Interviewer: How does an antibody grip a surface where greasy side chains sit among lysines and arginine? That is the problem posed by the addiction module antitoxin RelB from Desulfobacterales.

The target sequence: MAYRLIYHADVKNTDLPKIDNKNKAMIKRAIKEHLAMQPEKYGSPLRRTLKGYWKLRVGDYRVIFKISGYDIFILGIMNRKSVYSQINKRVVVQ

The starting Fv: VH: QVHLVQSGAEVKKPGASVKVSCKASGYTFTDFYMHWVRQAPGQRLEWMGWINNDLGTTRYSQKFQDRVTITRDTSASTAYMELSSLRSEDTAVYYCALSPLTPEIRALIIWGQGTMVTVSS VL: DIVMTQSPDSLAVSLGERATINCKSSQNLFQSVVQKYYLAWYQQKPGQPPKLLFYWASTRYSGVPDRFSGSGSGTDFTLTISSLQAEDVAVYYCHQSYGRPDTFGGGTKVEIK

In silico complex, binder last:
Amino acid sequence: MAYRLIYHADVKNTDLPKIDNKNKAMIKRAIKEHLAMQPEKYGSPLRRTLKGYWKLRVGDYRVIFKISGYDIFILGIMNRKSVYSQINKRVVVQ
Amino acid sequence: QVHLVQSGAEVKKPGASVKVSCKASGYTFTDFYMHWVRQAPGQRLEWMGWINNDLGTTRYSQKFQDRVTITRDTSASTAYMELSSLRSEDTAVYYCALSPLTPEIRALIIWGQGTMVTVSS
Amino acid sequence: DIVMTQSPDSLAVSLGERATINCKSSQNLFQSVVQKYYLAWYQQKPGQPPKLLFYWASTRYSGVPDRFSGSGSGTDFTLTISSLQAEDVAVYYCHQSYGRPDTFGGGTKVEIK
């Protein structure tokens, strides 16, 4: 039973254009096979400023997401070395 | 123009299976979910499930999850719904309908013409 | 399952008068991450597939006449036809796409009085 995916606008507009086709295909396959099916099994929960969010590791990339009911909100798809310095700008501050 | 064309009416006996096709034209097939919704005579609309046309992932109504299979062929811009172990109460018009992946309005913006499936002994 | 309850089941309205259709959900339909209600309205005429009128409770779909309006929040939603026309005779359905599964209301048949 698959989750419905909701993409943050910057995923399409900013994140995906920076990623080559080989890595896009690998990320798409991981989303299809793992994230959309069993997000809590394949994801790792995040803490502190990203509490309530999760990460999925795909090679050098991280998919940052939140589980909300039967939906997965994908906040960002970024290189592991830059994800945490950039992703907090997209989180609604509590 | 964007539209959906479904396969023709079917008459089936109880215990059989039916497979309805839904061919899309006038848009990028992989930008949408394809939903299947049925309506028995004089009854409300009943959602059966969707397929993400891009990823191929599916979600089924719990009522149908052991009897329904939704698939798609992206090269043919066509989705399929197969319902097995048919009963007389499965007699209905079966619709395919699209909702966009983005923006996620979750409303069914384009509908097929419907396929009547009659299950009788 | 989220139960969608429409009222009334049928409604007879004189031409040019207001028709009001109510829909109540058993759960709040607000998706807080995206700040939208996942509630839609459809019109269905005999022998035809449904036609989308509104999504996100109050957002008009392209080509829908101005006499139609959608409103509501939480669990209570309303479709209003401000001045009924002959072509508006149909069955109207609300639809939630918040939960699993999607569910529809029982429909409201609108007729000319």
């Amino acid at each position: 039973m698959a989750y419905r995916l909701i993409y943050h606008a910057d995923v399409k507009n900013t994140d995906l254009p920076k990623i080559d086709n080989k890595n896009k295909a690998m990320i798409k396959r991981a989303i299809k096979e793992h994230l959309a099916m069993q997000p809590e099994k394949y994801g790792s929960p995040l803490r502190r400023t990203l509490k309530g969010y999760w990460k999925l590791r795909v090679g050098d990339y991280r998919v940052i997401f939140k589980i909300s009911g039967y939906d997965i909100f994908i906040l960002g798809i970024m290189n592991r070395k830059s994800v945490y310095s950039q992703i907090n700008k997209r989180v609604v501050v509590q | 123009q964007v539209h959906l064309v479904q396969s023709g009416a079917e008459v089936k006996k109880p215990g059989a299976s039916v497979k309805v096709s839904c061919k899309a034209s006038g848009y990028t097939f992989t930008d949408f979910y394809m939903h299947w919704v049925r309506q028995a005579p004089g009854q409300r609309l009943e959602w059966m499930g969707w397929i993400n046309n891009d990823l191929g992932t599916t979600r089924y109504s719990q009522k149908f999850q052991d009897r329904v299979t939704i698939t798609r062929d992206t090269s043919a811009s066509t989705a399929y719904m197969e319902l097995s172990s048919l009963r007389s109460e499965d007699t209905a018009v079966y619709y395919c309908a699209l909702s966009p992946l983005t923006p996620e309005i979750r409303a069914l913006i384009i509908w097929g013409q419907g396929t009547m499936v009659t299950v009788s002994s | 399952d989220i139960v969608m309850t429409q009222s009334p089941d049928s409604l007879a309205v004189s031409l040019g008068e207001r028709a009001t259709i109510n829909c109540k959900s058993s759960q709040n339909l607000f998706q807080s991450v995206v700040q939208k209600y996942y509630l839609a309205w459809y019109q269905q005429k005999p022998g035809q597939p449904p036609k989308l009128l509104f999504y996100w409770a109050s957002t008009r779909y392209s080509g829908v006449p101005d006499r139609f309006s959608g409103s509501g929040s939480g669990t209570d939603f309303t479709l209003t036809i401000s001045s009924l026309q002959a072509e508006d005779v149909a069955v109207y359905y609300c639809h939630q796409s918040y939960g699993r599964p999607d569910t529809f209301g029982g429909g409201t048949k609108v007729e000319i009085k």

Designer: The site spans strands, loops and helices, so shape matters alongside charge. Every structure and binding outcome here is a prediction, with no measured affinity behind it. Numbering runs sequentially along each chain; antibody residues carry VH or VL, and all others are the target's.

Interviewer: Take serine in place of VH Thr57, which rests against Ala2 and Lys32. True or false: the mutant no longer binds as well as the starting design.

Designer: True, it is predicted to bind far less well. No reliable pose emerges. Serine keeps the hydroxyl, so threonine's methyl group may supply important packing.

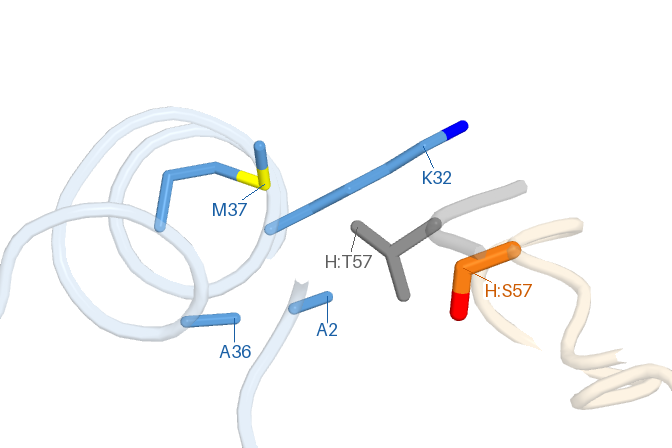
Serine in place of VH Thr57 near Ala2 and Lys32, with the old side chain gray, the new one orange and target residues blue. Here and below, any dashes link polar atoms that lie close in one sampled model; the text goes by what most predictions agree on, which may be fewer bonds.

Interviewer: VH Tyr33 lies against Arg4 and hydrogen-bonds to the Leu5 backbone. With arginine in its place, which binds more tightly, mutant or parent sequence?

Designer: The parent sequence, by a wide predicted margin. The mutant finds no convincing placement, plausibly because a positive charge replaces the ring beside Arg4.

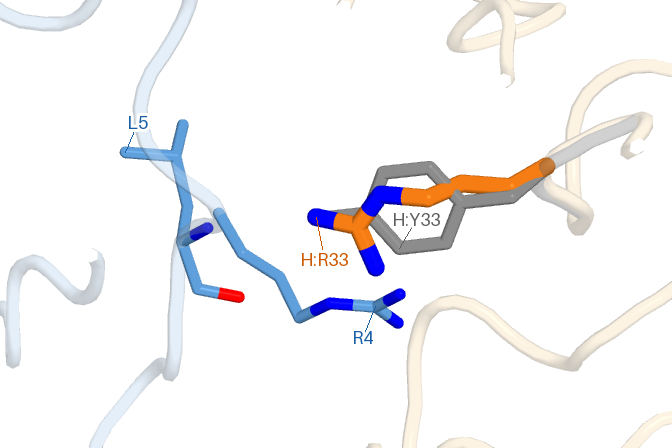
Arginine in place of VH Tyr33, overlaid on the parent pose, with Arg4 and Leu5.

Interviewer: VL Arg100 contacts Met1 and Tyr70. Does valine in its place improve binding, or is it a liability?

Designer: It improves predicted binding, and joins the parent sequence. Valine touches Tyr70 alone, while VL Val33 picks up Lys66. A compact, uncharged group probably suits this hydrophobic spot better.

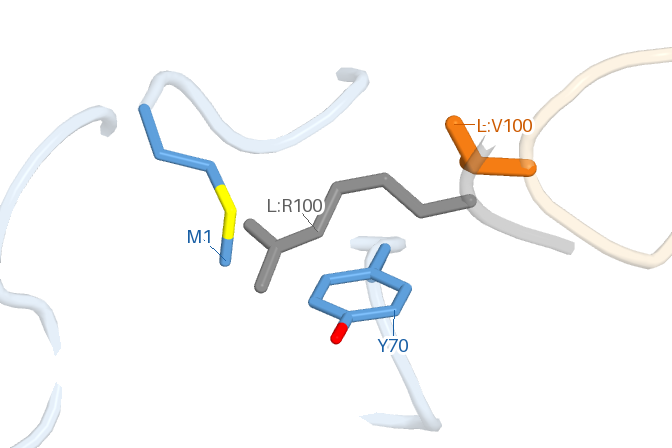
Valine in place of VL Arg100, with Met1 and Tyr70.

Interviewer: On this background, VH Tyr33 still meets Arg4 and Leu5. True or false: arginine in its place makes a weaker binder.

Designer: True, far weaker in the prediction, again without a dependable pose. The VL edit presumably does nothing to relieve repulsion from Arg4.

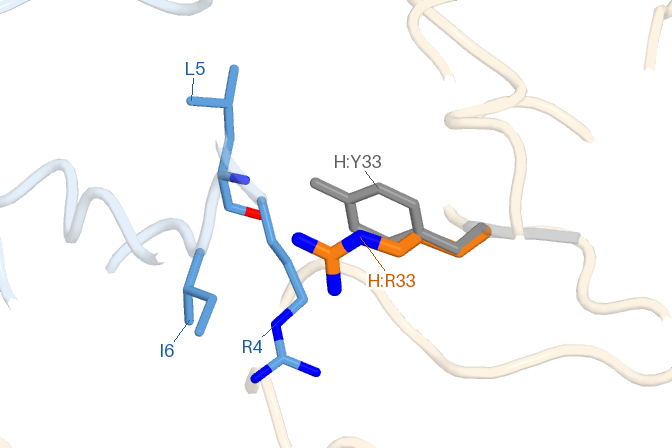
Arginine in place of VH Tyr33, overlaid on the parent pose, with Arg4, Leu5 and Ile6.

Interviewer: VH Leu55 nestles against Lys28 and Lys32, with a backbone hydrogen bond to Lys32. True or false: with alanine in its place, the Fv no longer binds as well.

Designer: True; predicted binding falls sharply, and the complex cannot be placed with confidence. Alanine is probably too short to cover the lysines' hydrocarbon stems.

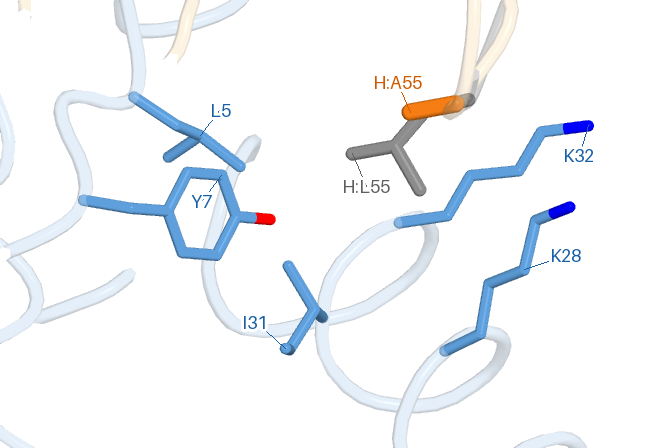
Alanine in place of VH Leu55, overlaid on the parent pose, with Lys28, Ile31 and Lys32.

Interviewer: Now lysine in place of VH Tyr33, the partner of Arg4 and Leu5. Does mutant or parent sequence hold tighter?

Designer: The parent sequence is expected to, by far. This mutant also lacks a trustworthy pose. Both basic replacements remove the ring and add charge, and either change could be responsible.

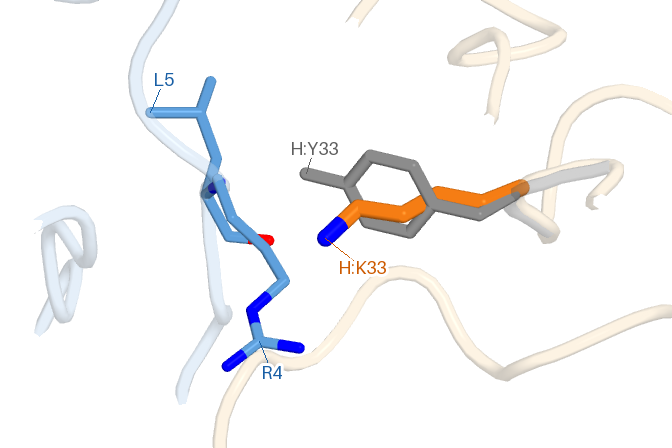
Lysine in place of VH Tyr33, overlaid on the parent pose, with Arg4 and Leu5.

Interviewer: VH Arg59 touches Met1 and Tyr70 and hydrogen-bonds to the Ala2 backbone. Is leucine in its place an improvement or a liability?

Designer: Neither; it is predicted to be neutral, so arginine stays. The pose shifts and leucine meets Arg4. VH Asp54 gives up its Lys28 salt bridge and touches Lys12, while VL Gln27 bonds to Tyr70. Gains and losses seem to cancel.

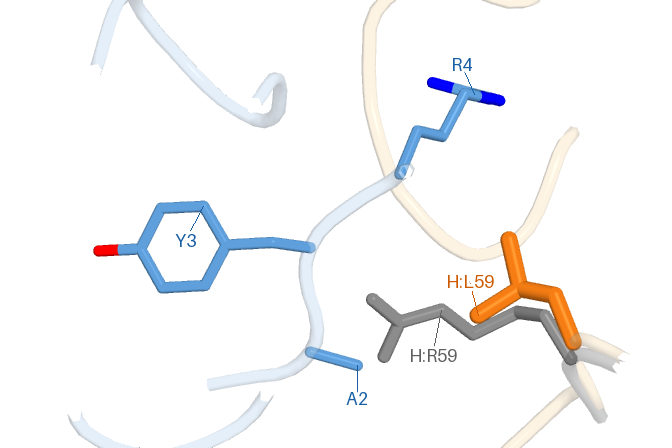
Leucine in place of VH Arg59, with the earlier binder overlaid on the new pose beside Ala2, Tyr3 and Arg4.

Interviewer: VL Pro101 makes no lasting target contact. True or false: tyrosine in its place weakens binding.

Designer: False, the modelled binding strengthens, and this edit is kept. Tyrosine reaches Met1, as does VL Val100 now. Enclosing methionine's flexible, nonpolar side chain likely explains the gain.

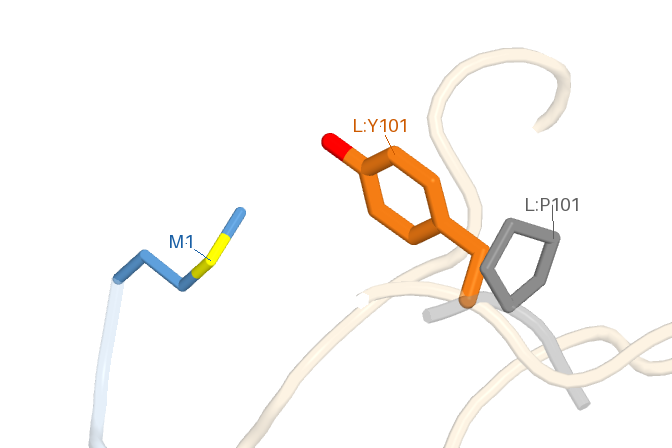
Tyrosine in place of VL Pro101, with Met1.

Interviewer: VH Leu55 now touches Leu5 as well as Lys28 and Lys32. True or false: with tryptophan in its place, binding falls short of the parent sequence.

Designer: True, far short by prediction. Tryptophan contacts Tyr7, Lys28 and Ile31 but leaves Leu5 and Lys32, and VH Trp50 loses Tyr3. The double ring may be too bulky to sit where leucine does.

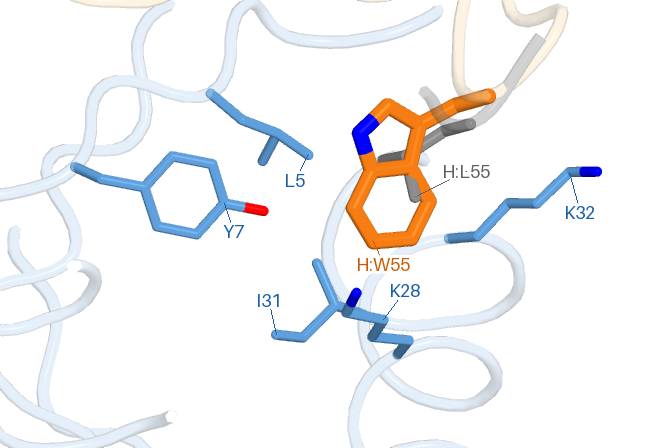
Tryptophan in place of VH Leu55, with Leu5, Tyr7, Lys28, Ile31 and Lys32.

Interviewer: VL Ser97 has no steady partner on the target. Compare arginine in its place with the parent sequence: which binds more tightly?

Designer: Neither; the predictions look equivalent, and serine stays. A backbone hydrogen bond to Arg4 appears, perhaps offset by bringing like charges together. VH Thr102 also loses Ala9.

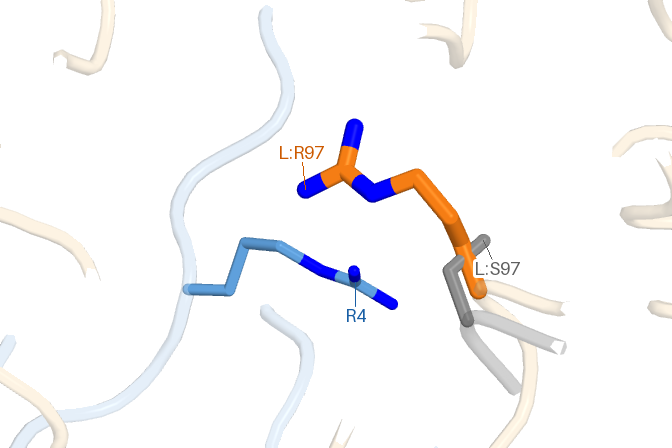
Arginine in place of VL Ser97, with Arg4.

Interviewer: VL Gln31 hydrogen-bonds to Ser68 and leans on Phe73. Does tyrosine in its place help or hurt?

Designer: It is a predicted liability. Tyrosine bonds to Ser68 and Asp71 and touches Ile6, but leaves Phe73. Elsewhere, the VH Asp31 salt bridge to Lys12 and the VH Thr102 bond to Tyr7 disappear. Accommodating the ring may cost more than it gains.

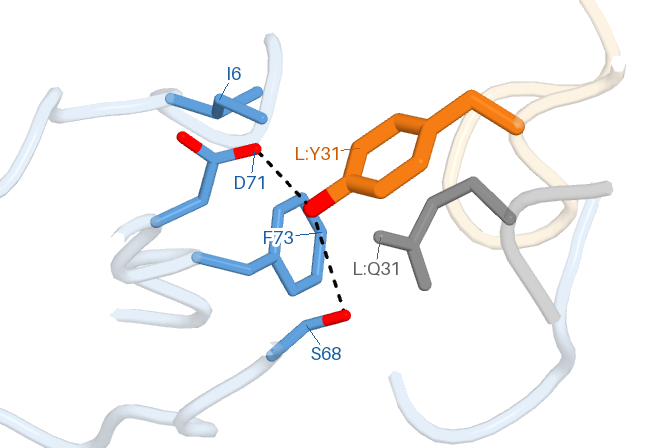
Tyrosine in place of VL Gln31, with Ile6, Ser68, Asp71 and Phe73.

Interviewer: True or false: phenylalanine in place of VH Leu55, against Leu5, Lys28 and Lys32, makes a weaker binder.

Designer: False; predicted binding barely shifts, and leucine remains. Phenylalanine keeps those packing partners and adds Ile31, though VH Thr102 loses Tyr7 and Ala9. A single nonpolar ring apparently fills the space about as well.

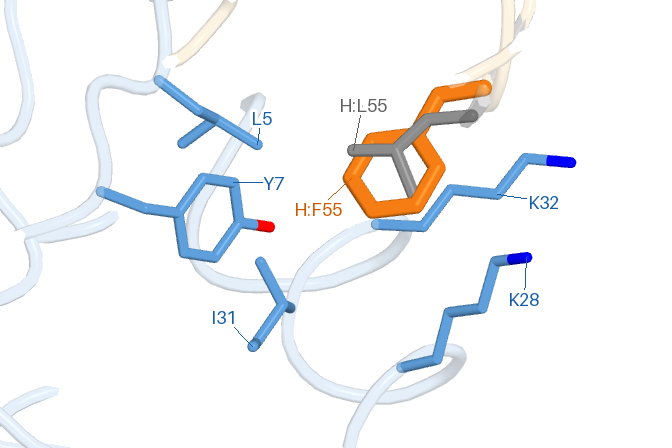
Phenylalanine in place of VH Leu55, with Leu5, Lys28, Ile31 and Lys32.

Interviewer: And histidine in place of VH Leu55, among the same neighbours? True or false: it no longer matches the parent sequence.

Designer: True, it is computed to bind much less well. Histidine retains both lysines but misses Leu5, and VH Trp50 loses Tyr3. Given phenylalanine's result, polarity seems a likelier cause than ring shape.

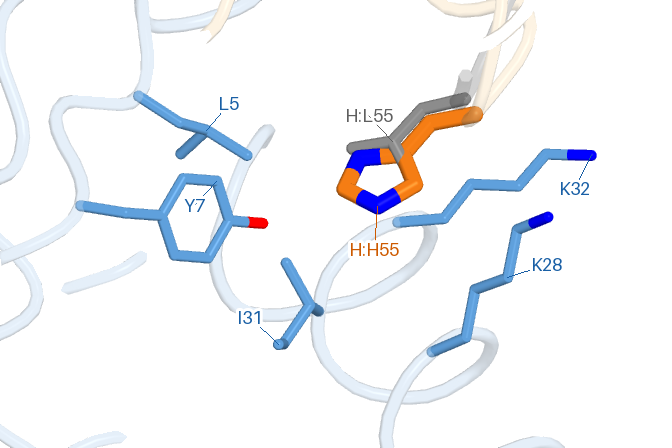
Histidine in place of VH Leu55, with Leu5, Lys28, Ile31 and Lys32.

Interviewer: With VL Tyr101 present, consider alanine in place of VH Leu55, again facing Leu5 and the lysines. Which binds more tightly?

Designer: The parent sequence, with a large predicted lead. This time there is a pose: alanine reaches only Lys32, and VH Asp54 loses its Lys28 salt bridge. VH Thr57 gains Met37, but that seemingly cannot replace the missing bulk.

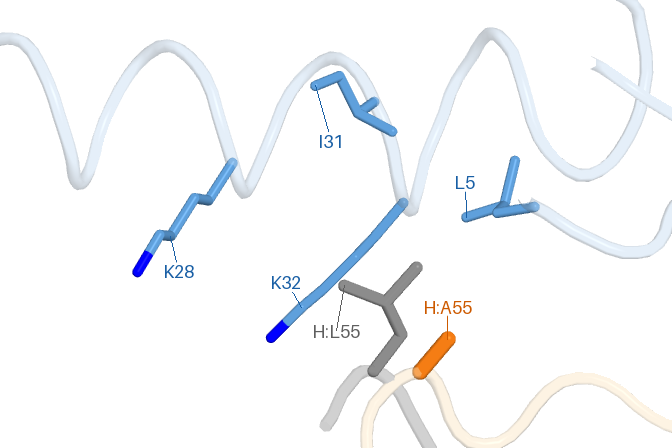
Alanine in place of VH Leu55, with Leu5, Lys28, Ile31 and Lys32.

Interviewer: VH Pro103 has no consistent contact with the target. Is isoleucine in its place an improvement or a liability?

Designer: A predicted improvement, and it is carried forward. Isoleucine settles against Ile6 and Phe73 and forms a backbone-to-backbone hydrogen bond with Tyr7, while VH Thr102 loses its own bond there. VH Arg106 takes over from VH Glu104 against Ile6. Replacing proline frees a backbone NH, which probably helps alongside the hydrophobic packing.

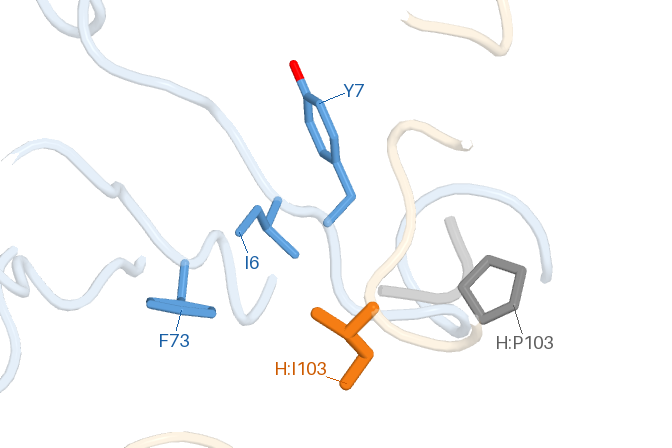
Isoleucine in place of VH Pro103, with Ile6, Tyr7 and Phe73.

Interviewer: True or false: tyrosine in place of VH Ile103, which holds Ile6, Phe73 and the Tyr7 backbone, weakens binding.

Designer: False; expected binding hardly moves, so isoleucine stays. Tyrosine preserves those interactions and adds packing with Tyr7 and His8, while VH Arg106 loses Ile6. The extra reach appears to bring no net benefit.

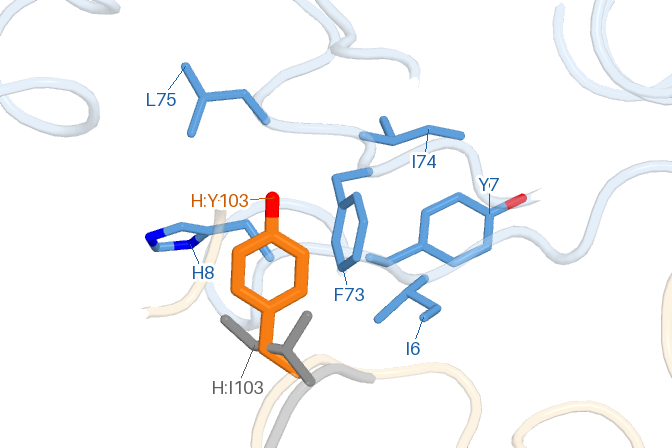
Tyrosine in place of VH Ile103, with Ile6, Tyr7, His8 and Phe73.

Interviewer: Which design comes out best overall?

Designer: The one combining VL Val100, VL Tyr101 and VH Ile103. It is predicted to bind far better than the start, with a confidently modelled interface.

Its sequence: VH: QVHLVQSGAEVKKPGASVKVSCKASGYTFTDFYMHWVRQAPGQRLEWMGWINNDLGTTRYSQKFQDRVTITRDTSASTAYMELSSLRSEDTAVYYCALSPLTIEIRALIIWGQGTMVTVSS VL: DIVMTQSPDSLAVSLGERATINCKSSQNLFQSVVQKYYLAWYQQKPGQPPKLLFYWASTRYSGVPDRFSGSGSGTDFTLTISSLQAEDVAVYYCHQSYGVYDTFGGGTKVEIK

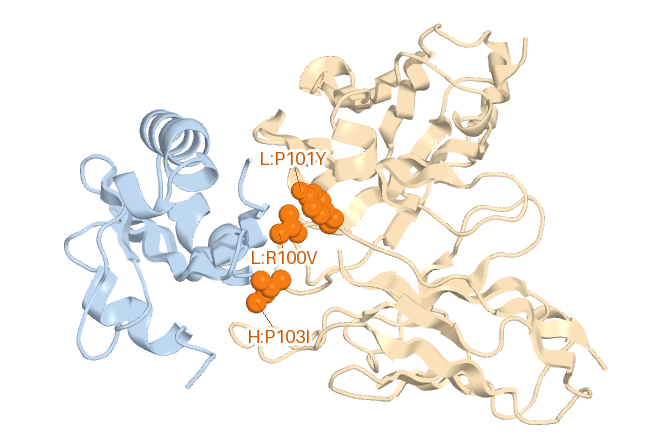
The final complex, with the target pale blue, the binder pale orange and side chains that differ from the start as orange spheres.

Interviewer: So what does this target want from a binder?

Designer: The predictions favor nonpolar packing and backbone hydrogen bonds along its N-terminal stretch. Met1 and Tyr70 suit valine at VL 100 and tyrosine at VL 101. Ile6 and Phe73 suit isoleucine or tyrosine at VH 103, with a backbone able to pair with Tyr7. Lys28 and Lys32 call for leucine or phenylalanine at VH 55.

They also favor keeping VH Tyr33 against Arg4, VH Thr57 against Ala2 and VL Gln31 beside Ser68. VH Asp31 and VH Asp54 supply salt bridges to Lys12 and Lys28, though neither is edited here. The things to avoid are basic residues at VH 33, serine at VH 57, tyrosine at VL 31, and a tiny, polar or oversized side chain at VH 55.